The site on bacterial signal peptidase II considered here poses a mixed chemical problem. Aromatic and aliphatic side chains, which favor being covered, lie among glutamates, an aspartate and exposed backbone groups, which are content in water. A binder has to bury the greasy parts while giving new partners to any polar groups it displaces water from.

Target sequence: MSAFPTPELDKILKEKDIQGEQQRQTLLAKTQQWLHENAVKYGINRAYIFGSVTRPYKFHPGSDVDIAVENINPELHFEAISILSYYLGREVDIILLKNCHFAHRIREEGILWTTDN

Starting binder, a nanobody: EVQLVESGGGLVQAGGSLRLFCAASGFTVSSNDMAWLRQAPGKRREWVAYIRPSGRTRYADSVRDRFTISRDNAKNTVSLQMNSLKPEDTAIYFCAARVVITPPGTTLTEEKTHWGQGTQVTVSS

Modelled complex:
């Protein structure tokens, strides 16, 4: 059985970590910009960006970007998800905090966006 | 486990009709927001139609009066009747649902958007 790790594997893994962190920072910034430009149109007044996208070096290429909202116009919900997903180039979800058992944790730990920003 | 499986896609001449079906399992279609979206080559995935638990429907302007979303609660399916098809309707069509579930053996609720794998519709001129 081959030994783990090897110098070549270590280099590949470190390069993936750096790329992942760069992608994370870009996606976080783009998500905040999207909220700034679009949230009111969709009836979003208060949102939280949460999960691995908010944590340095914890975001991986397969990670989703998710936001949780206090409110959203239900007739525009699917449209908002589709447009944000296209803007970010990846799968996203926009979840309602009132339907989420871990809403308290998201409110404590998430990156807040509001219309007052 | 929540699953959505689309069917009914295919090749059709302009002016023709197709009916798409979305079979749902793991949740009840009548209790959840259900939608059809589509993605044409090189374009963003766009919303086409939705139906709410109340039965209220809405349609994108580009398909209004040509497409009809409906559901069959006994079969737990949602369908999209597409009439007067145009080449610009060519796309992969996706069924979507916003589902609030409590996984078995838990009291923990979660809302999530679920997607099918899509079905290809090609409209030839």
């Amino acid at each position: 059985m081959s030994a783990f790790p090897t110098p070549e594997l270590d280099k590949i893994l470190k390069e993936k970590d750096i790329q992942g962190e760069q992608q994370r920072q870009t996606l976080l910034a783009k998500t905040q910009q999207w909220l700034h430009e679009n949230a009111v149109k969709y009836g979003i007044n208060r949102a939280y960006i949460f999960g691995s996208v908010t944590r340095p070096y914890k975001f991986h290429p397969g990670s989703d970007v998710d936001i949780a909202v206090e409110n959203i116009n239900p007739e525009l919900h699917f449209e908002a998800i589709s447009i944000l997903s296209y803007y970010l180039g990846r799968e996203v979800d926009i979840i309602l905090l009132k339907n989420c058992h871990f809403a308290h944790r998201i409110r404590e730990e998430g990156i807040l966006w509001t219309t007052d920003n | 486990e929540v699953q959505l499986v689309e069917s009914g896609g295919g090749l059709v001449q302009a002016g023709g009709s197709l009916r798409l079906f979305c079979a749902a399992s793991g949740f009840t279609v009548s209790s959840n927001d259900m939608a059809w979206l589509r993605q044409a080559p090189g374009k963003r995935r766009e919303w086409v139609a939705y139906i709410r638990p109340s039965g209220r429907t809405r349609y994108a302007d580009s398909v209004r009066d040509r497409f009809t979303i409906s559901r069959d609660n006994a079969k737990n399916t949602v369908s999209l009747q597409m009439n007067s098809l145009k080449p610009e309707d060519t796309a992969i069509y996706f069924c979507a649902a916003r589902v609030v579930i409590t996984p078995p053996g838990t009291t923990l609720t979660e809302e999530k958007t679920h997607w099918g794998q899509g079905t290809q519709v090609t409209v030839s001129s």

Residues are numbered sequentially along each chain, not by an antibody scheme. Every structure and binding effect here is computed rather than measured.

In the starting model, the nanobody's CDR2 loop meets the target's Pro74 and Glu75, while CDR1 and CDR3 both touch Phe78. CDR3 also follows the target from Asp93 to His101, and the framework reaches Tyr86 and Glu91. Each mutant is made from, and compared with, the best design so far, called the baseline.

What happens when the nanobody takes methionine 34 to tyrosine in CDR1, tyrosine 50 to arginine in CDR2 and leucine 108 to methionine in CDR3?

Result: The mutant is far less likely to bind, by the model, and is dropped. In the baseline, Met34 grazes the target's Phe78, Tyr50 rests against Glu75 and Leu108 lies on His101. The mutant cannot be placed reliably on the target, so there are no new contacts to compare, and no single mutation can be blamed.

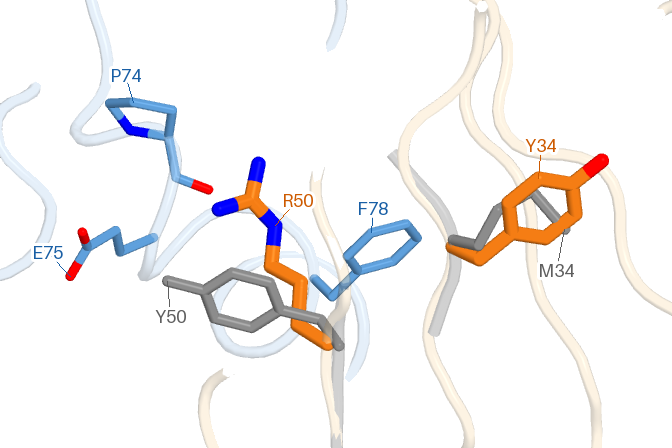
Tyrosine 50 to arginine and methionine 34 to tyrosine, overlaid on the baseline pose near Pro74, Glu75 and Phe78, with old side chains gray, new ones orange and target residues blue. Here and below, any dashes link polar atoms that lie close in one sampled model; the text counts only contacts that most of the models share.

What does valine 100 to isoleucine do in CDR3?

Result: Predicted binding is about the same, and valine stays. Both side chains sit against the target's Asn99, and the extra carbon of isoleucine finds no additional partner.

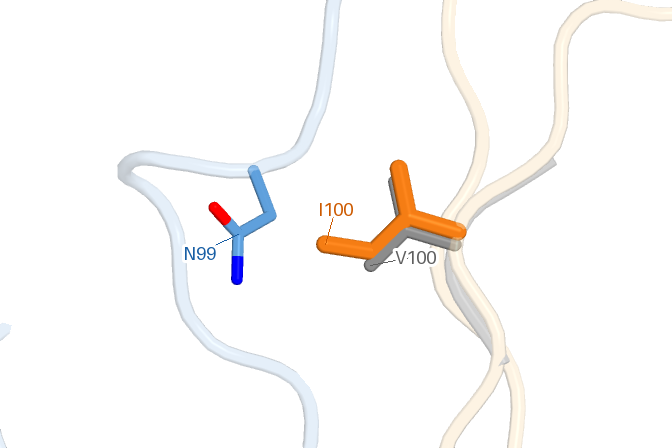
Valine 100 to isoleucine, beside the target's Asn99.

How does arginine 56 to serine, in CDR2, affect the interaction?

Result: The modelled interaction holds steady, so the baseline is unchanged. Arg56 forms a salt bridge with the target's Glu75, whereas the short serine makes no lasting contact. Elsewhere, the binder's Tyr50 gains a hydrogen bond to the Glu75 backbone, and its Arg98 loses one to the target's His77. The salt bridge may be worth little, as is common when water competes for the charges, or these changes may offset one another.

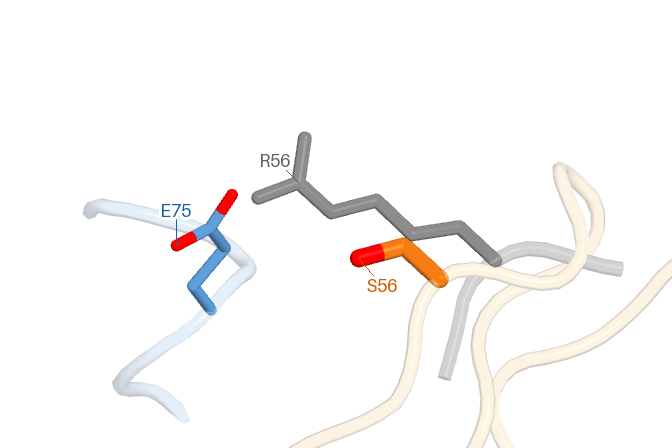
Arginine 56 to serine, near the target's Glu75.

What if CDR2 takes tyrosine 50 to arginine, arginine 52 to serine and arginine 58 to serine together?

Result: This is expected to be a far weaker binder, and it is set aside. The original Tyr50 and Arg52 lean on the target's Glu75 and Pro74, respectively, and Arg58 just brushes Glu75. No dependable pose emerges for the mutant. Both mutants carrying Arg50 behave this way, which casts suspicion on it, although neither tests it alone.

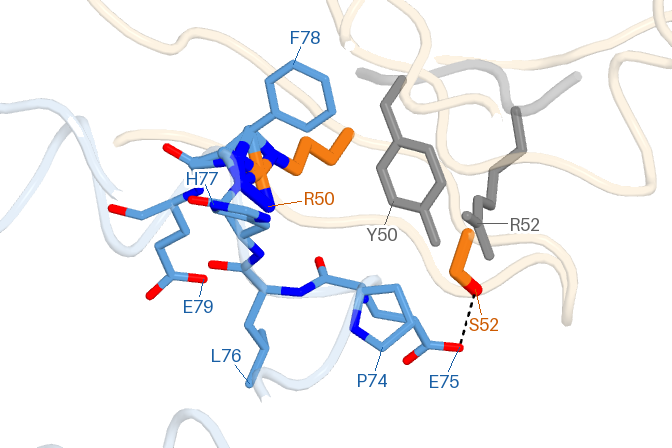
Tyrosine 50 to arginine and arginine 52 to serine, with the target's Pro74 through Glu79.

How does the design respond to tyrosine 50 to aspartate, in the same loop?

Result: The mutation is predicted to strengthen binding, and Asp50 enters the baseline. Where tyrosine lay against the target's Glu75, aspartate only skims Glu75 and Phe78. The new contacts come from the framework's Trp47, which settles on the target's Phe78 and hydrogen bonds through its backbone to Ser82.

An acid near a glutamate is hardly an obvious match, so size may be the explanation: a short residue could let the framework approach. Aspartate might also balance the arginines of its own loop. Either reading fits the poor showing of the mutants with a long, positive Arg50.

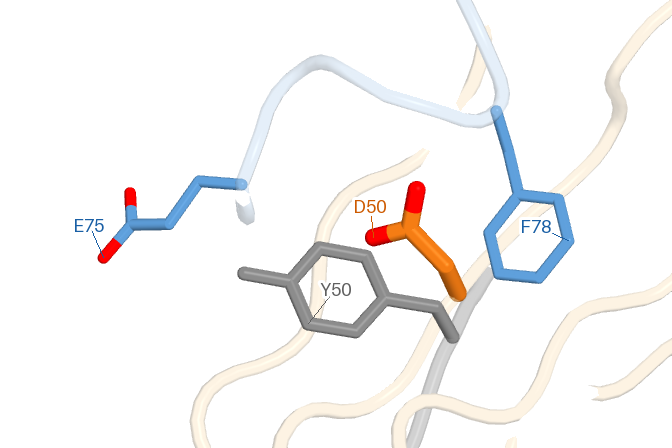
Tyrosine 50 to aspartate, with the target's Glu75 and Phe78.

What comes of changing arginine 52 to glutamine, arginine 56 to lysine and arginine 58 to lysine, all in CDR2?

Result: The mutant is level with the baseline by the score, and is not kept. At position 52, glutamine preserves the contact that arginine now makes with the target's Glu75 and adds a hydrogen bond to the Pro74 backbone. Lys56 retains the salt bridge to Glu75. Lys58 rests on Glu75 but gives up arginine's hydrogen bond to that residue's backbone and its salt bridge to Glu79. Gains and losses may roughly cancel.

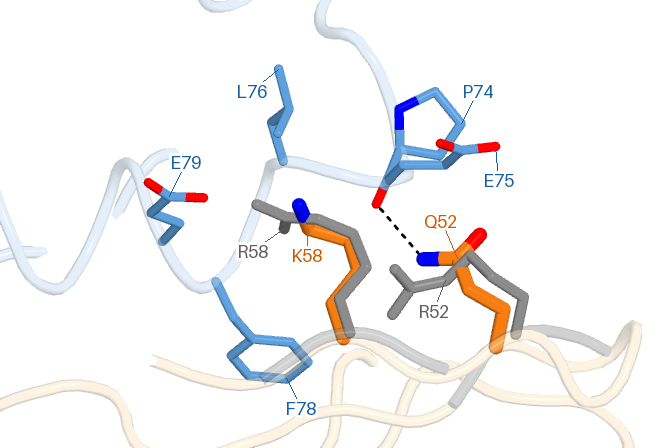
Arginine 58 to lysine and arginine 52 to glutamine, near the target's Pro74, Glu75 and Glu79.

What is the effect of lysine 112 to serine in CDR3?

Result: The modelled interaction gets weaker, so lysine remains. Lys112 makes only glancing contact with the target's Asp93, and serine has no stable partner, while the binder's Arg44 gains a hydrogen bond to the backbone of the target's Gly89. These contacts do not explain the loss. One possibility is that lysine's charge attracts this acidic surface from a distance.

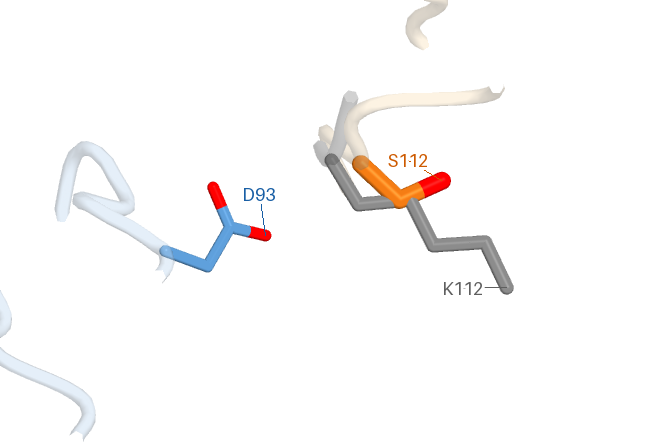
Lysine 112 to serine, near the target's Asp93.

How does alanine 96 to glutamate, at the base of CDR3, fare?

Result: It is predicted to weaken binding greatly, and alanine is retained. Ala96 sits against the target's Phe78, and with glutamate the model finds no convincing arrangement of the complex. A larger, charged side chain probably crowds the ring and sheds water with no positive partner to compensate.

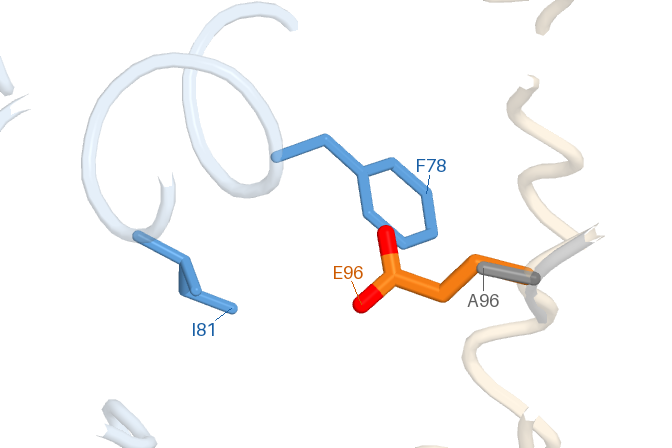
Alanine 96 to glutamate, overlaid on the baseline pose beside the target's Phe78 and Ile81.

What does arginine 58 to lysine do on its own in CDR2?

Result: This mutant is superior by the score and becomes the baseline. Lysine trades arginine's hydrogen bond to the target's Glu75 backbone for packing against that residue, and this time it keeps the salt bridge to Glu79. That bridge is missing when Lys58 comes with Gln52 and Lys56, which may account for the different outcomes. Why lysine beats arginine is less clear from the contacts.

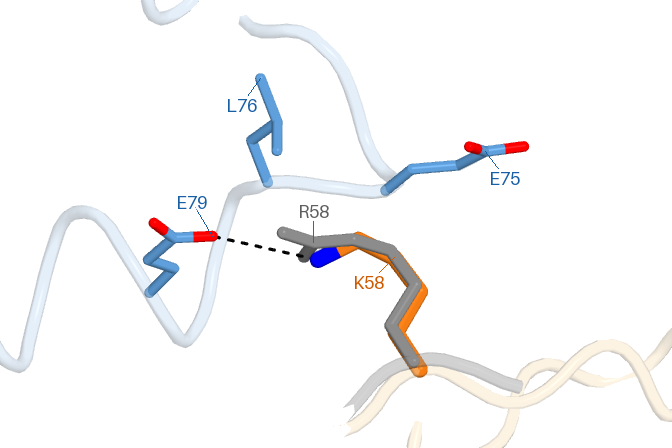
Arginine 58 to lysine, with the target's Glu75, Leu76 and Glu79.

What happens when arginine 56 to serine in CDR2 is combined with leucine 108 to glutamate and glutamate 110 to leucine in CDR3?

Result: The design is expected to be a stronger binder, and all three mutations carry forward. Glu110 only skirts the target's Asn99, His101 and Phe102, but Leu110 lies against Phe102, a natural pairing of nonpolar groups. Glu108 touches His101, as leucine did. Ser56 gives up the salt bridge to Glu75, and the binder's Lys58 gains contact with the target's Leu76. Leu110 is a plausible source of the gain, but this mutant cannot separate the three.

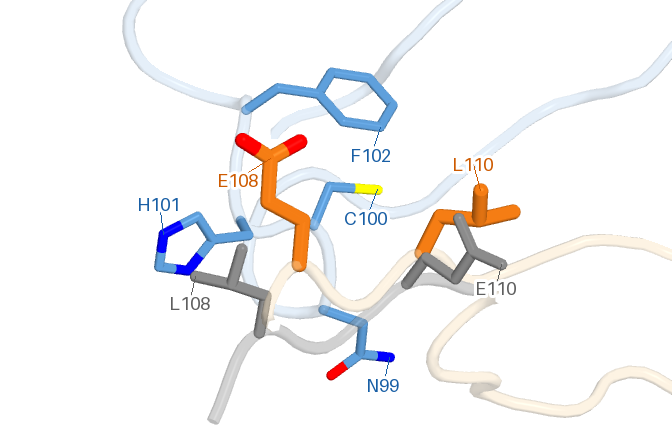
Glutamate 110 to leucine and leucine 108 to glutamate, along the target's Asn99 through Phe102.

What follows from threonine 113 to valine in CDR3?

Result: By the model, the mutant is less likely to bind, and threonine stays. Thr113 hydrogen bonds to the target's Asp93 through both side chain and backbone. Valine, with a methyl in place of the hydroxyl, loses these bonds and instead nestles against His77, Phe78 and Ile81. The binder's Arg44 and Asp50 gain contacts, but its Arg45 loses a salt bridge to Glu91, Trp47 leaves Phe78 and Arg52 leaves Pro74. The new nonpolar packing apparently cannot repay the lost polar anchor and the changes around it.

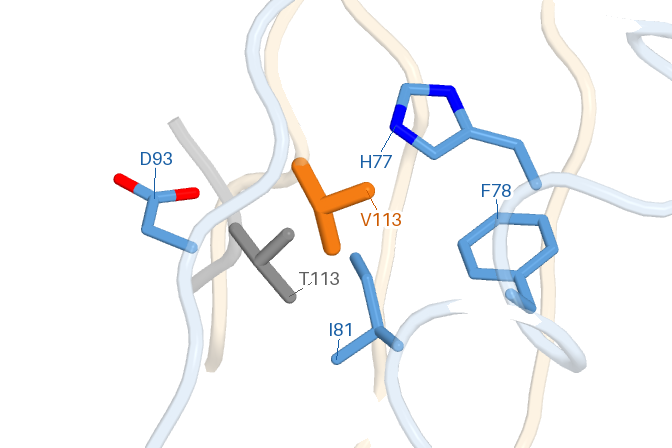
Threonine 113 to valine, among the target's His77, Phe78, Ile81 and Asp93.

How do lysine 58 to arginine in CDR2, with arginine 98 to lysine and glutamate 108 to arginine in CDR3, play out?

Result: The modelled interaction gets much weaker, and the baseline stands. Arg98 contacts the target's His77 and Phe78, pairs with Asp93, and hydrogen bonds to His77 and the Ile94 backbone. Lys98 keeps much of this but loses His77, perhaps because an amine cannot span the partners that a broad, flat guanidinium can. Arg58 moves its salt bridge from Glu79 to Glu75, and Arg108 still touches His101. The framework also loses links to the target's Phe78, Ser82 and Glu91. Since the change at 58 reverses an earlier gain, Lys98 cannot be assigned all the blame.

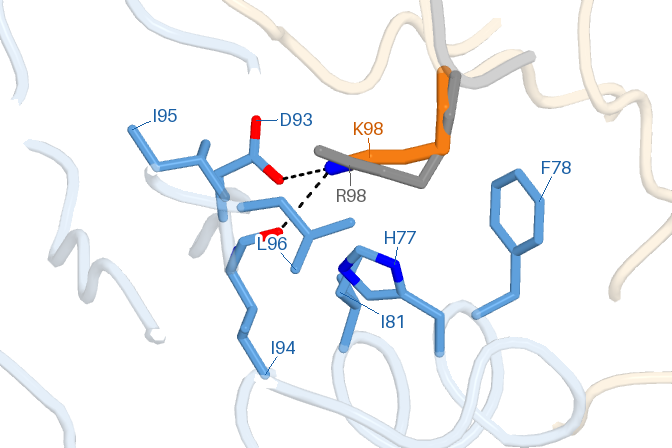
Arginine 98 to lysine, with target residues including His77, Phe78, Asp93 and Ile94.

What about arginine 52 to valine in CDR2, plus leucine 110 to tyrosine and glutamate 111 to histidine in CDR3?

Result: The combination is inferior by the score and is discarded. Val52 no longer reaches the target's Pro74 and Glu75. Tyr110 spreads beyond Phe102 to Ile95 and Cys100, while His111 stays against Asn99 but lacks glutamate's hydrogen bonds to it and to the Leu96 backbone. The whole nanobody shifts, exchanging the framework contacts of Arg45 with Glu91 and of Trp47 with Phe78 and Ser82 for others. The lost hydrogen bonds may matter, though no one cause is isolated.

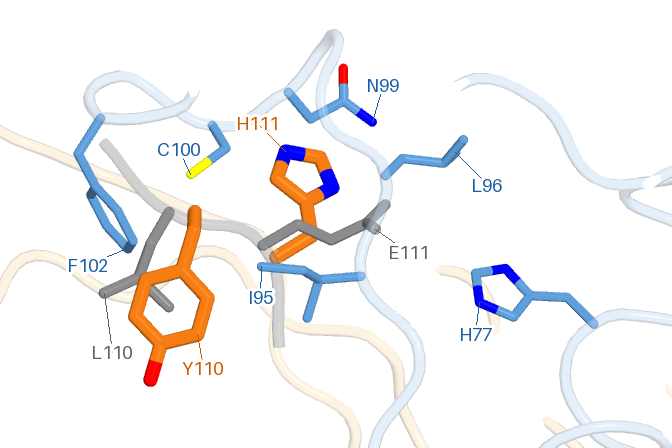
Glutamate 111 to histidine and leucine 110 to tyrosine, near the target's Ile95, Leu96, Asn99 and Phe102.

How does leucine 110 to glutamine, in CDR3, compare?

Result: Predicted binding hardly moves, and leucine is kept. Glutamine lets go of the target's Phe102 and only grazes Asn99, while the binder's Glu111 picks up contact with the target's Ile95. Covering Phe102 therefore looks optional. If position 110 contributed to the earlier gain, removing glutamate's charge may have mattered more than adding a greasy side chain.

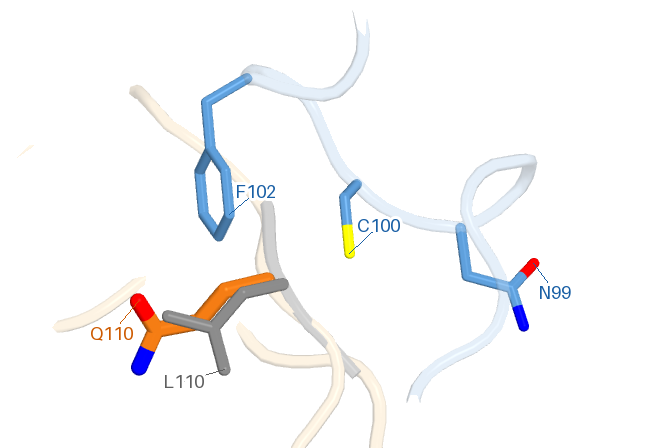
Leucine 110 to glutamine, beside the target's Asn99, Cys100 and Phe102.

What does alanine 96 to methionine do at the base of CDR3?

Result: The mutant is expected to be a much weaker binder, so alanine stays. Methionine still touches the target's Phe78, and the binder's Asp50, Glu111 and Trp115 gain contacts. However, its Arg98 loses the salt bridge to Asp93 and the hydrogen bond to the Ile94 backbone, and its Arg45 loses a backbone hydrogen bond to Ser82. With charged and nonpolar replacements both faring badly, the likely constraint at 96 is space.

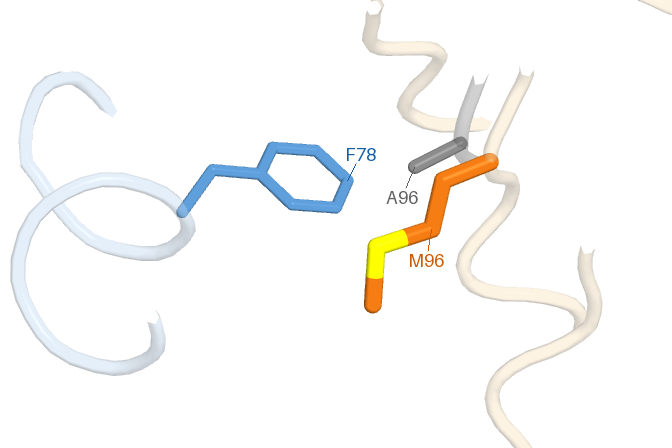
Alanine 96 to methionine, against the target's Phe78.

The best design overall carries tyrosine 50 to aspartate, arginine 56 to serine, arginine 58 to lysine, leucine 108 to glutamate and glutamate 110 to leucine. It is far superior to the start by the score, although confidence in its predicted interface is only moderate.

Final sequence: EVQLVESGGGLVQAGGSLRLFCAASGFTVSSNDMAWLRQAPGKRREWVADIRPSGSTKYADSVRDRFTISRDNAKNTVSLQMNSLKPEDTAIYFCAARVVITPPGTTETLEKTHWGQGTQVTVSS

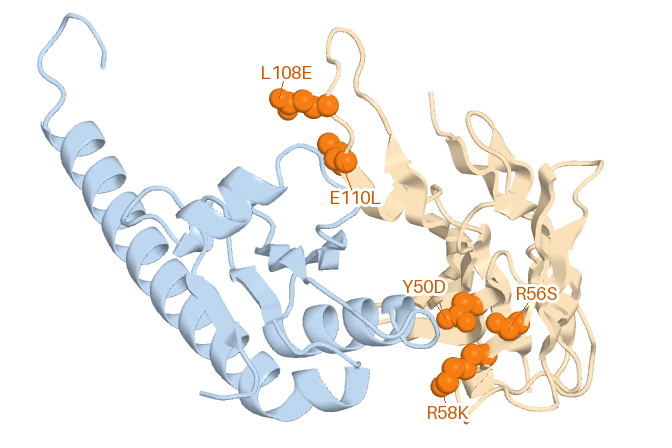
The whole final complex, with the target pale blue, the binder pale orange and side chains that differ from the start as orange spheres.

Against this target, the predictions favor a binder that surrounds Phe78 without crowding it. The binder's Asp33, Ala35, Trp47, Ala96 and Arg98 all meet that ring, and the best results come with a very small residue at 96 and a short aspartate at 50. Around this center, the model favors well-placed polar partners: Arg98 and the Thr113 hydroxyl for the target's Asp93, Lys58 for Glu79, Arg45 for Glu91, and Glu111 for Asn99 and the Leu96 backbone. Of these, only positions 58 and 113 are tested alone. Lysine is also preferred to serine at 112, despite little direct contact.

Binder positions 56, 100 and 110 appear more forgiving. What the predictions discourage is bulk at 96, loss of the hydroxyl at 113 and, less certainly, arginine at 50 or replacement of Arg98 or Glu111. Extra packing is generally predicted to be a poor trade when it costs CDR3 its polar hold on the target's strand from Asp93 to Leu96.